# Tuning an antibody against a DUF732 protein

The target is a DUF732 domain-containing protein from Synechococcales.

Target sequence: MAAVITLAGGHGTALAASPLLESVKQNPQVAKSLCNELRQLNGQGIRSTSPQAIAMVAQRQNISLADAEIVTTYVVGLHCPDVR

Starting antibody Fv, numbered sequentially along each chain: VH: EVQLVESGGGLVQPGGSLRLSCAASGFTFSKYGMHWVRQAPGKGLEWVAEFYPEYGTKYYADSVKGRFTISADTSKNTAYLQMNSLRAEDTAVYYCARNYDDDDEDIKGDFMGYWGQGTLVTVSS VL: DIQMTQSPSSLSASVGDRVTITCRASQSFTFNLAWYQQKPGKAPKLLIYSIDNLASGVPSRFSGSRSGTDFTLTISSLQPEDFATYYCQQLYGDLITFGQGTKVEIK

This is the structural model for those sequences.
């Protein structure tokens, strides 16, 4: 976990470069699919920003934990305001 | 045209109860999140509560949690705010608001794009 | 306690001036930040959503930007109808919070 935190520190700003983030910006269906998965986790009492939720996004999208956190924050903040 | 019309404001004593209504028209009611935001005289905006009818999720500001209940009747296109155990600091104009959507009717975040005219609640002994 | 810090609380400006209003958010990743305009006796009006997106029907002289946790509303050339109070808004945790407001007055 400490090594992951160190790697994530390089991504502490809003990055425009992630291919998945750009895909979500251009295609609402990708965002809606992620929203539905996060809603299912919310139904289990798991917050969208939890390590469990971020790991799920990272694994399913085949991206880093840092990129998963950024994408998840963007998707929740813009496309699924009901997900917390 | 999206329209939101609040009603039910008035004068009430501390400890009393009041129910506000927000009659909505011009959109698919269940699709959008509905909010209540209040503004005390001469003060700034304070978010109070929100409800997402499609998903059944509700959120409340800490200042009202346990005392206020947000709800809706989708058959009447009406949102409600039940306010119990009212206090002097609850005195405000209460606005209802709906989530913003773009020209393609895609909801864009937890932002309030359409607002009613407000209804005044005065809590005074 | 995570609160929006909005500055200045008021300013005086002339028509044609460039006006800048700042909100400091509590977290570096927020995308759920918006700007609202409110005139006396009226409901607020959404200007900018998600940091820098102009809401439909809002004039292009309004813009939003970000530097770290500082978010800025800019009016490039102030018009008579822009004298109002401006609020920022964010979502943090389960809560929506507004800044305290910035009153823009005629100089």
């Amino acid at each position: 976990m400490a090594a992951v935190i160190t790697l994530a520190g390089g991504h502490g700003t809003a990055l425009a470069a992630s291919p998945l983030l750009e895909s979500v910006k251009q295609n609402p269906q990708v965002a809606k699919s992620l929203c539905n998965e996060l809603r299912q986790l919310n139904g289990q009492g798991i917050r969208s920003t939890s390590p469990q939720a971020i790991a799920m996004v990272a694994q399913r999208q085949n991206i880093s934990l840092a990129d998963a956190e950024i994408v998840t924050t963007y998707v929740v903040g813009l496309h699924c305001p009901d997900v917390r | 045209e999206v329209q939101l019309v609040e009603s039910g404001g008035g004068l009430v004593q501390p400890g009393g109860s009041l129910r506000l209504s927000c009659a909505a028209s011009g959109f698919t009611f269940s699709k959008y999140g509905m909010h209540w935001v209040r503004q005390a005289p001469g003060k700034g905006l304070e978010w109070v509560a929100e409800f997402y009818p499609e998903y059944g999720t509700k959120y409340y500001a800490d200042s009202v949690k346990g005392r206020f209940t947000i709800s809706a009747d989708t058959s009447k296109n009406t949102a409600y705010l039940q306010m119990n155990s009212l206090r002097a600091e609850d005195t405000a104009v209460y606005y209802c608001a709906r989530n913003y959507d773009d020209d393609d009717e895609d909801i864009k975040g937890d932002f309030m794009g359409y607002w009613g005219q407000g209804t005044l609640v005065t809590v005074s002994s | 306690d995570i609160q929006m810090t909005q500055s200045p609380s008021s300013l005086s400006a002339s028509v044609g001036d460039r006006v800048t209003i700042t909100c400091r958010a509590s977290q570096s990743f927020t995308f759920n930040l918006a700007w609202y305009q409110q005139k006396p006796g009226k409901a607020p009006k959404l200007l900018i959503y998600s940091i820098d997106n102009l809401a439909s029907g809002v004039p292009s002289r309004f813009s939003g930007s970000r530097s770290g946790t500082d978010f800025t509303l800019t009016i490039s050339s102030l018009q008579p109808e822009d004298f109002a109070t401006y609020y920022c808004q964010q979502l943090y945790g389960d809560l929506i919070t507004f800044g305290q407001g910035t009153k823009v007055e005629i100089k």

All structures and binding outcomes here are computed predictions, untested by experiment.

## Trial 1: VH threonine 57 to arginine, VH lysine 108 to arginine

VH Thr57 grazes the target's Asp82, and VH Lys108 rests on the target's Leu78. Does arginine suit both places?

Predicted affinity falls sharply against the parent, here the starting design. No reliable binding pose emerges, so neither mutation can be singled out.

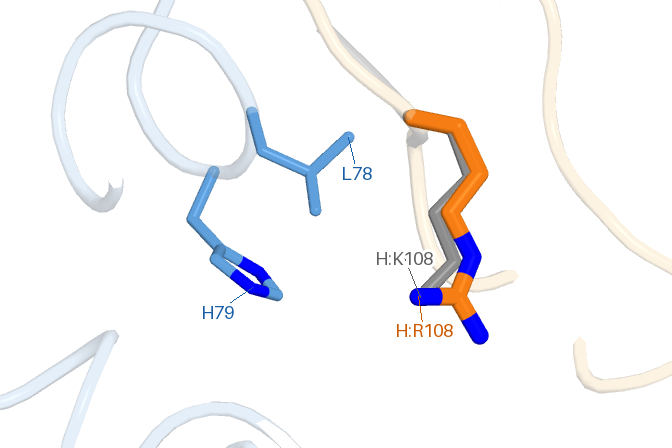
VH lysine 108 to arginine, overlaid near target Leu78 and His79, with the old side chain gray, the new one orange and the target blue. Dashes in these pictures mark polar contacts in a single prediction; the description keeps to bonds found in a majority of the models.

## Trial 2: VH phenylalanine 111 to leucine, VL phenylalanine 31 to leucine

VH Phe111 skims the target's Gly77, while VL Phe31 lies against its helical Thr73 and Tyr74. Can leucine stand in for these rings?

The pair is expected to reduce affinity. The pose becomes uncertain, perhaps because leucine offers less surface for packing.

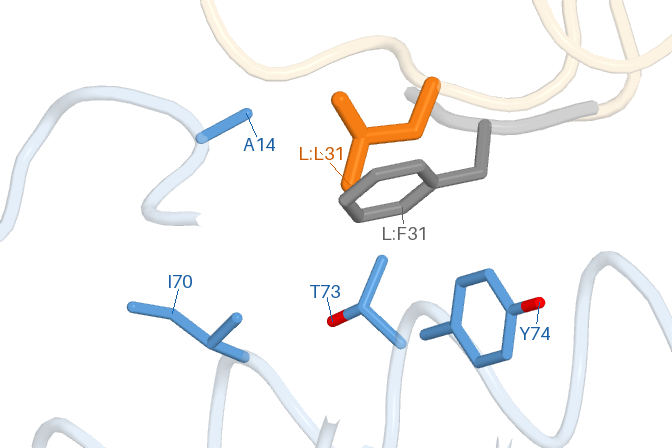
VL phenylalanine 31 to leucine, overlaid near target Ile70, Thr73 and Tyr74.

## Trial 3: VH threonine 57 to proline, VH asparagine 99 to arginine

VH Thr57 and VH Asn99 only brush the target's Asp82 and Pro81, respectively. How freely can such marginal positions change?

Predicted affinity falls, and the model settles on no clear complex. Proline may strain its loop, or arginine may crowd its neighbors.

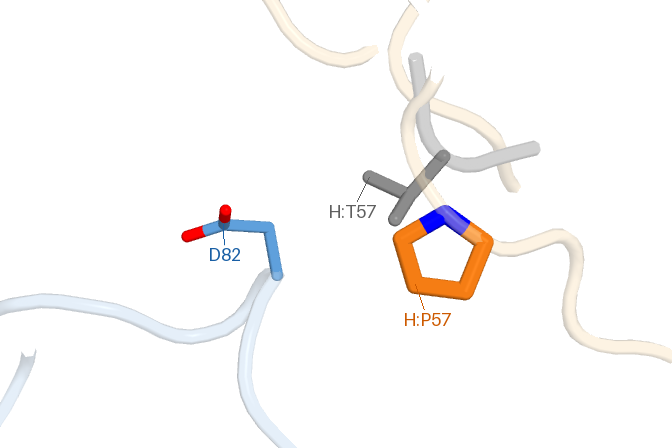
VH threonine 57 to proline beside target Asp82.

## Trial 4: VH tyrosine 52 to alanine, VL serine 28 to glutamate, VL phenylalanine 31 to valine

VH Tyr52 covers the target's Pro81 and Asp82, VL Ser28 grazes its Gly12, and VL Phe31 meets its Thr73 and Tyr74. What comes of trimming both rings and adding a charge?

A large loss of affinity is predicted. No dependable pose remains, plausibly because alanine and valine leave gaps.

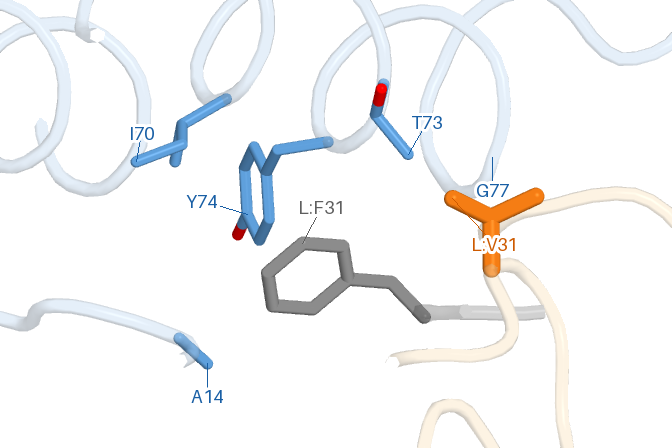
VL phenylalanine 31 to valine, overlaid near target Thr73, Tyr74 and Gly77.

## Trial 5: VH tyrosine 52 to proline, VL serine 28 to methionine, VL glycine 93 to lysine

VH Tyr52 sits on the target's Pro81 and Asp82. VL Ser28 just reaches target Gly12, and VL Gly93 skims target Arg47 and Arg84. Do the replacements fit?

They are expected to reduce affinity greatly. The docking is unresolved, but losing the ring and placing lysine near arginines could both hurt.

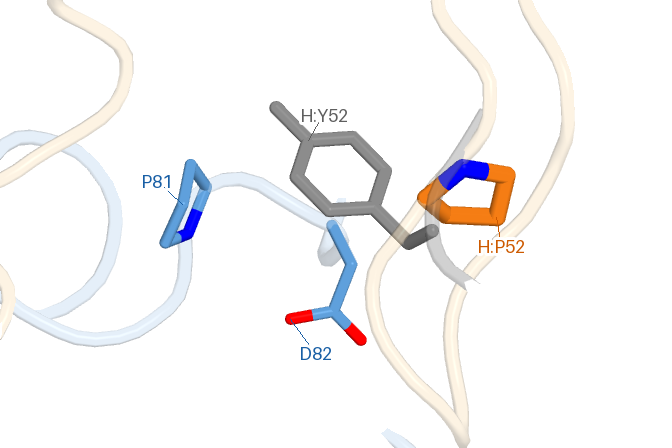
VH tyrosine 52 to proline, overlaid near target Pro81 and Asp82.

## Trial 6: VH phenylalanine 111 to valine, VL glycine 93 to glutamate

VH Phe111 brushes the target's Gly77, and VL Gly93 its Arg47 and Arg84. How does a smaller hydrophobe fare alongside a new acid?

Predicted affinity drops, leaving no trustworthy pose. Both trials that shrink VH Phe111 lose ground, so its ring may support the loop, though neither isolates it.

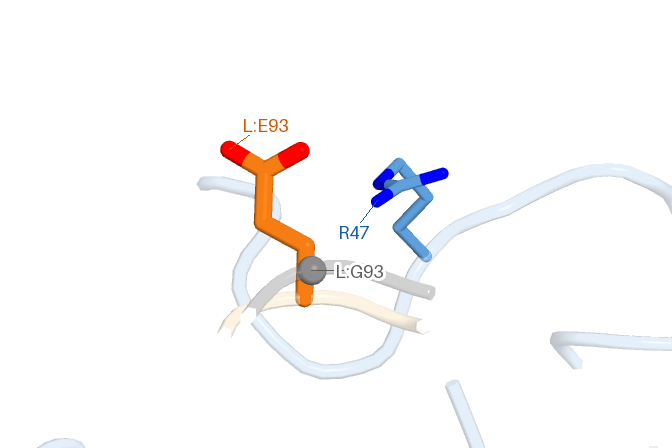
VL glycine 93 to glutamate, overlaid near target Arg47.

## Trial 7: VH tyrosine 52 to phenylalanine, VL tyrosine 49 to isoleucine, VL glycine 93 to alanine

VH Tyr52 contacts the target's Pro81 and Asp82, framework VL Tyr49 leans on its Leu78, and VL Gly93 borders its Arg47 and Arg84. What do three nonpolar replacements do?

Together they are expected to reduce affinity. VH Phe52 keeps the old contacts, VL Ala93 grazes target Arg84, and VH Asp106 gains a salt bridge to target Lys32. However, VL Ile49 loses target Leu78 and VL Leu91 leaves target Arg84, which probably outweighs the gain.

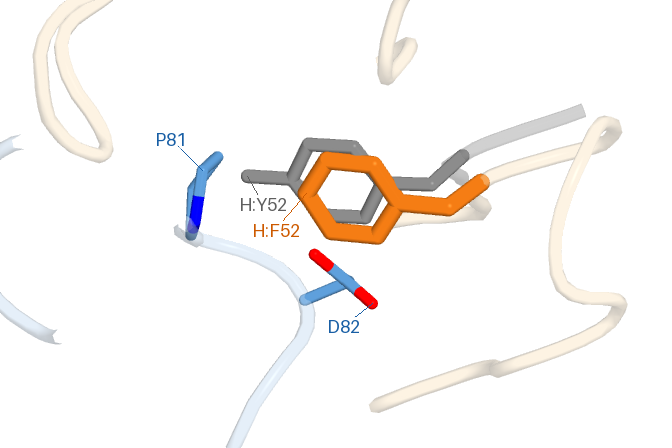
VH tyrosine 52 to phenylalanine beside target Pro81 and Asp82.

## Trial 8: VH tyrosine 52 to asparagine, VH aspartate 106 to glutamate

VH Tyr52 lies over the target's Pro81 and Asp82, while VH Asp106 has no lasting target contact. Will an amide and a longer acid serve?

Predicted affinity falls steeply, and no convincing pose forms. Aromatic rings stack well on proline, an interaction asparagine probably cannot replace.

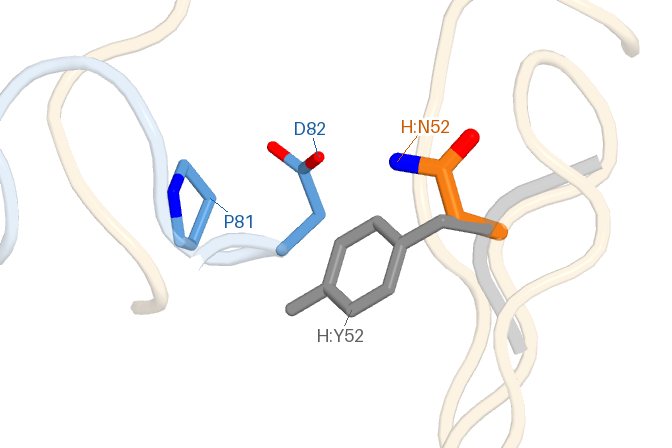
VH tyrosine 52 to asparagine, overlaid near target Pro81 and Asp82.

## Trial 9: VL phenylalanine 31 to tyrosine, VL glycine 93 to glutamine

VL Phe31 touches the target's Thr73 and Tyr74, and VL Gly93 skims its Arg47 and Arg84. What does extra polar bulk bring?

Predicted affinity rises, and this design becomes the parent. VL Tyr31 keeps its partners and also reaches target Gly77 and Leu78. VL Gln93 makes no steady contact, though neighboring VL Asp94 now packs against target Arg84. Broader coverage of the helix may explain the gain, but either mutation could contribute.

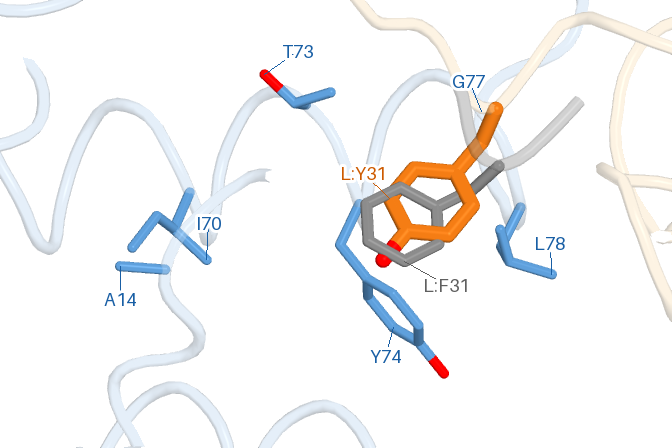
VL phenylalanine 31 to tyrosine beside target Thr73, Tyr74, Gly77 and Leu78.

## Trial 10: VH tyrosine 32 to serine, VL phenylalanine 29 to glycine

In this parent, VH Tyr32 has no stable target contact, and VL Phe29 rests on the target's Thr73. Are these rings needed?

Removing both is expected to reduce affinity severely. The pose is undefined. Glycine may sacrifice packing and loosen its loop, while VH Tyr32 could matter indirectly.

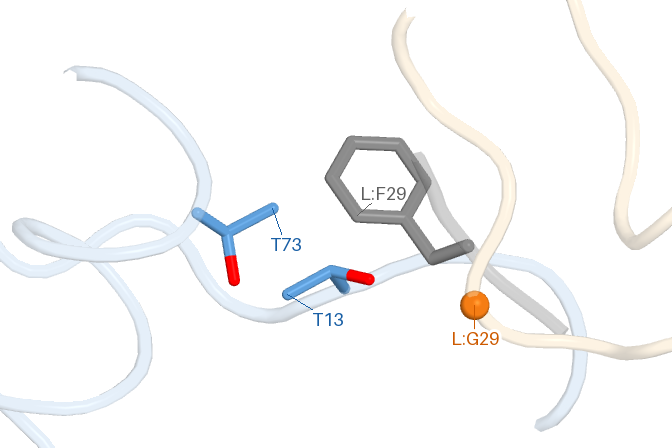
VL phenylalanine 29 to glycine, overlaid near target Thr13 and Thr73.

## Trial 11: VH tyrosine 52 to phenylalanine, VH threonine 57 to asparagine, VH aspartate 110 to leucine

VH Tyr52 and VH Thr57 press on the target's Asp82. VH Tyr52 and VH Asp110 touch its Pro81, and the aspartate forms a salt bridge with its Arg84. How does this cluster respond?

Predicted affinity plunges, with no credible pose. Leucine may be too bulky and greasy for this polar spot, though the other mutations cloud the picture.

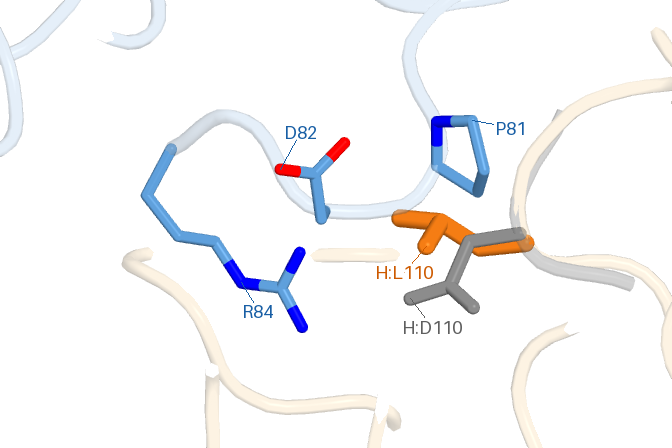
VH aspartate 110 to leucine, overlaid near target Pro81, Asp82 and Arg84.

## Trial 12: VH glutamate 50 to tryptophan, VH aspartate 110 to asparagine, VL phenylalanine 29 to leucine

VH Glu50 and VH Asp110 both pair with the target's Arg84, and VL Phe29 meets its Thr73. Can neutral side chains take over?

The computed loss of affinity is large, and the complex is poorly defined. Removing both acids probably leaves target Arg84 short of a countercharge.

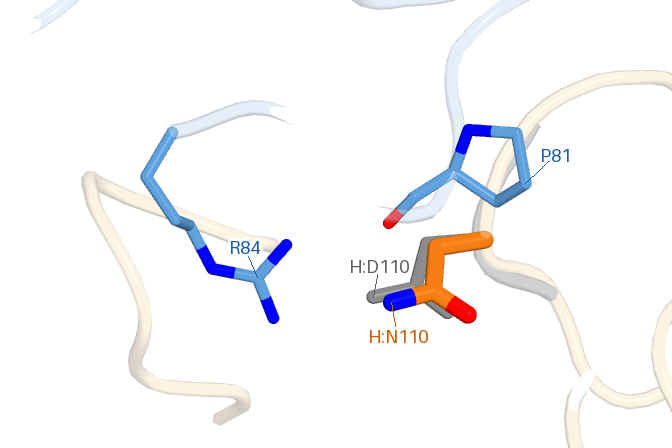
VH aspartate 110 to asparagine, overlaid near target Pro81 and Arg84.

## Trial 13: VH tyrosine 59 to tryptophan, VL threonine 30 to serine, VL tyrosine 31 to glycine

VH Tyr59 hydrogen-bonds to the target's Asp82 backbone and lies against its Arg84. VL Thr30 grazes target Thr73, and VL Tyr31 spans the helix from there to Leu78. What follows from enlarging one ring and deleting another?

Predicted affinity falls heavily. No firm pose is found, possibly because tryptophan lacks the hydroxyl and glycine uncovers the helix.

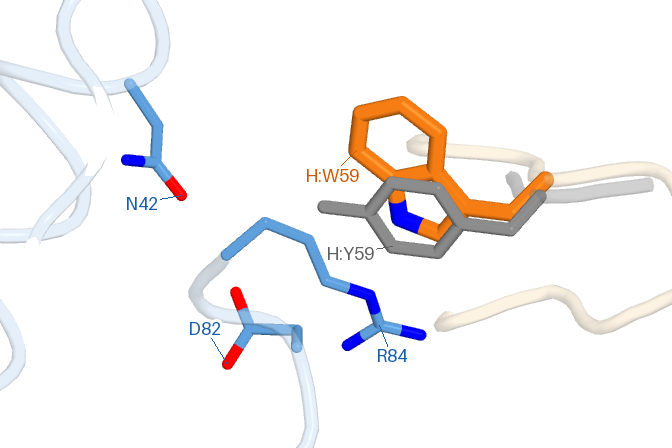
VH tyrosine 59 to tryptophan, overlaid near target Asn42, Asp82 and Arg84.

## Trial 14: VH glutamate 50 to methionine, VH tyrosine 59 to aspartate, VH isoleucine 107 to methionine

VH Glu50 pairs with the target's Arg84, VH Tyr59 holds its Asp82 and Arg84, and VH Ile107 touches its Pro81. Can the acid move from one position to another?

The combination is expected to reduce affinity markedly, and the docking turns uncertain. Methionine cannot form a salt bridge, and the new aspartate may repel target Asp82.

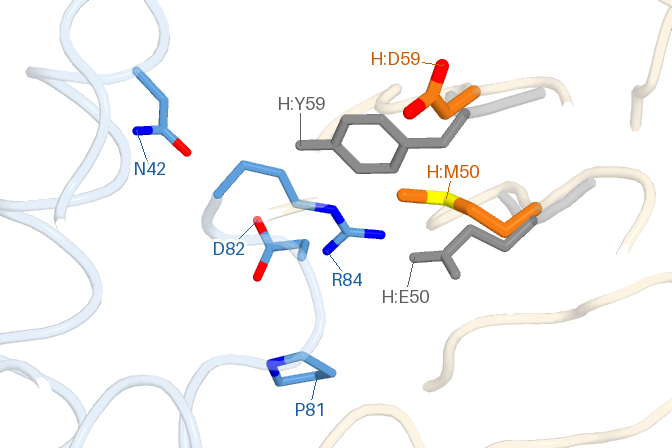
VH tyrosine 59 to aspartate and VH glutamate 50 to methionine, overlaid near target Asp82 and Arg84.

## Trial 15: VH threonine 57 to arginine, VH aspartate 110 to serine, VL threonine 30 to valine

VH Thr57 rests on the target's Asp82, VH Asp110 engages its Pro81 and Arg84, and VL Thr30 brushes its Thr73. What happens as the antibody grows more positive?

These mutations are expected to enhance affinity, giving a new parent with a shifted pose. VH Arg57 hydrogen-bonds to target Asn42 and the Arg84 backbone, and lies against target Arg47 despite their like charges. VH Ser110 gives up the salt bridge but keeps target Pro81 and bonds backbone to backbone with target Gly77.

VL Val30 has no steady contact, and VL Tyr31 moves to target Leu21 and Ile70. VH Tyr59 and VH Lys108 gain hydrogen bonds to the target backbone. The new bonds probably repay the lost salt bridge, though no mutation earns sole credit. Arginine at VH 57 also appeared in trial 1, so its value may depend on context.

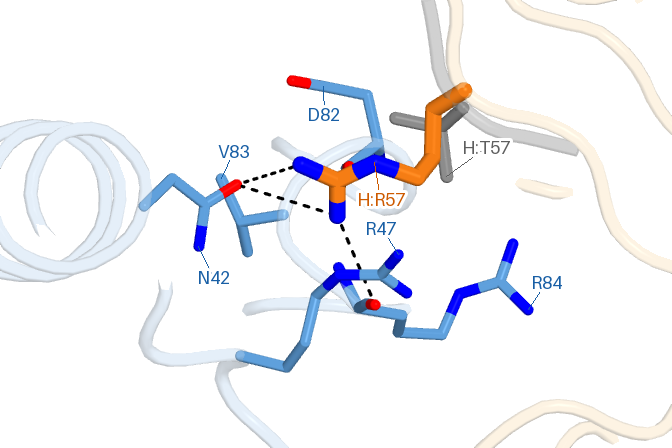
VH threonine 57 to arginine, with the old binder overlaid on the new pose, near target Asn42, Arg47 and Arg84.

## Trial 16: VL tyrosine 31 to leucine, VL serine 50 to methionine, VL glutamine 93 to glutamate

VL Tyr31 contacts the target's Leu21 and Ile70, and VL Ser50 skims its Tyr74 and Leu78. VL Gln93 now touches target Thr49 and bonds through its backbone to target Arg84. Does redistributing the bulk pay?

Predicted affinity declines. VL Met50 packs against target Tyr74 and Leu78, and VL Glu93 keeps glutamine's contacts. VL Leu31 reaches only target Tyr74, so the missing ring is a plausible cause.

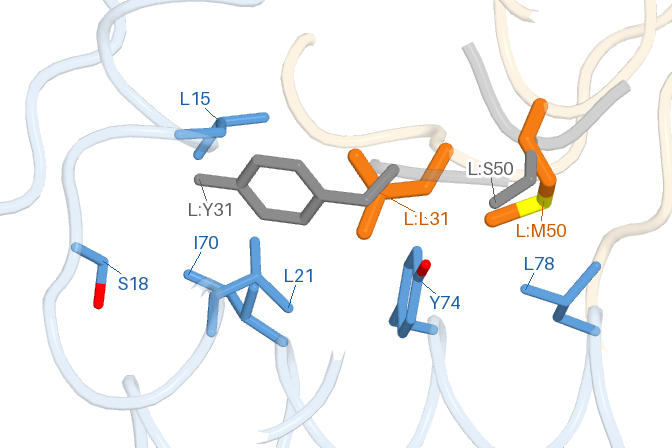
VL tyrosine 31 to leucine and VL serine 50 to methionine beside target Leu21, Ile70, Tyr74 and Leu78.

## What this target wants

The best design comes from trial 15 and carries VH Arg57, VH Ser110, VL Val30, VL Tyr31 and VL Gln93. Its predicted affinity is far above the start's, with moderate confidence in the interface.

Final sequences: VH: EVQLVESGGGLVQPGGSLRLSCAASGFTFSKYGMHWVRQAPGKGLEWVAEFYPEYGRKYYADSVKGRFTISADTSKNTAYLQMNSLRAEDTAVYYCARNYDDDDEDIKGSFMGYWGQGTLVTVSS VL: DIQMTQSPSSLSASVGDRVTITCRASQSFVYNLAWYQQKPGKAPKLLIYSIDNLASGVPSRFSGSRSGTDFTLTISSLQPEDFATYYCQQLYQDLITFGQGTKVEIK

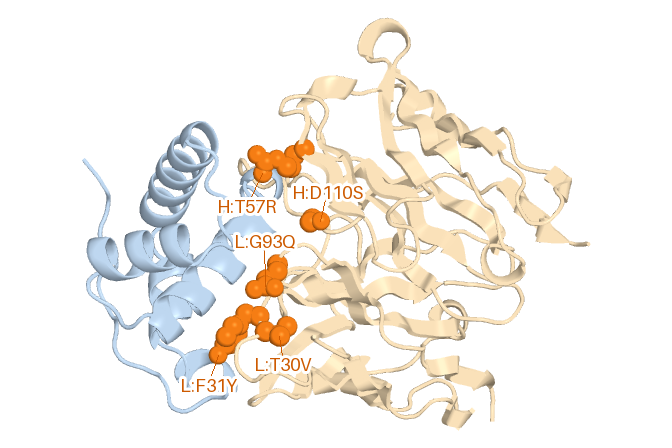
The final complex, with the target pale blue, the binder pale orange and mutated side chains as orange spheres.

Around the target's Pro81, Asp82 and Arg84, the predictions favor a ring at VH 52, tyrosine at VH 59 and the salt bridge from VH Glu50. They also favor VH Arg57 reaching target Asn42, accompanied by a small, polar VH Ser110 that helps its loop hydrogen-bond to the backbone of target Gly77 and Leu78.

On the target's helical surface, they favor aromatic packing: VL Phe29 and VL Tyr31 against Ile70, and VL Tyr49 and VH Phe111 against Leu78. They argue against shrinking these rings or stripping both acids from around target Arg84. Since every trial combines mutations, these preferences remain inferences.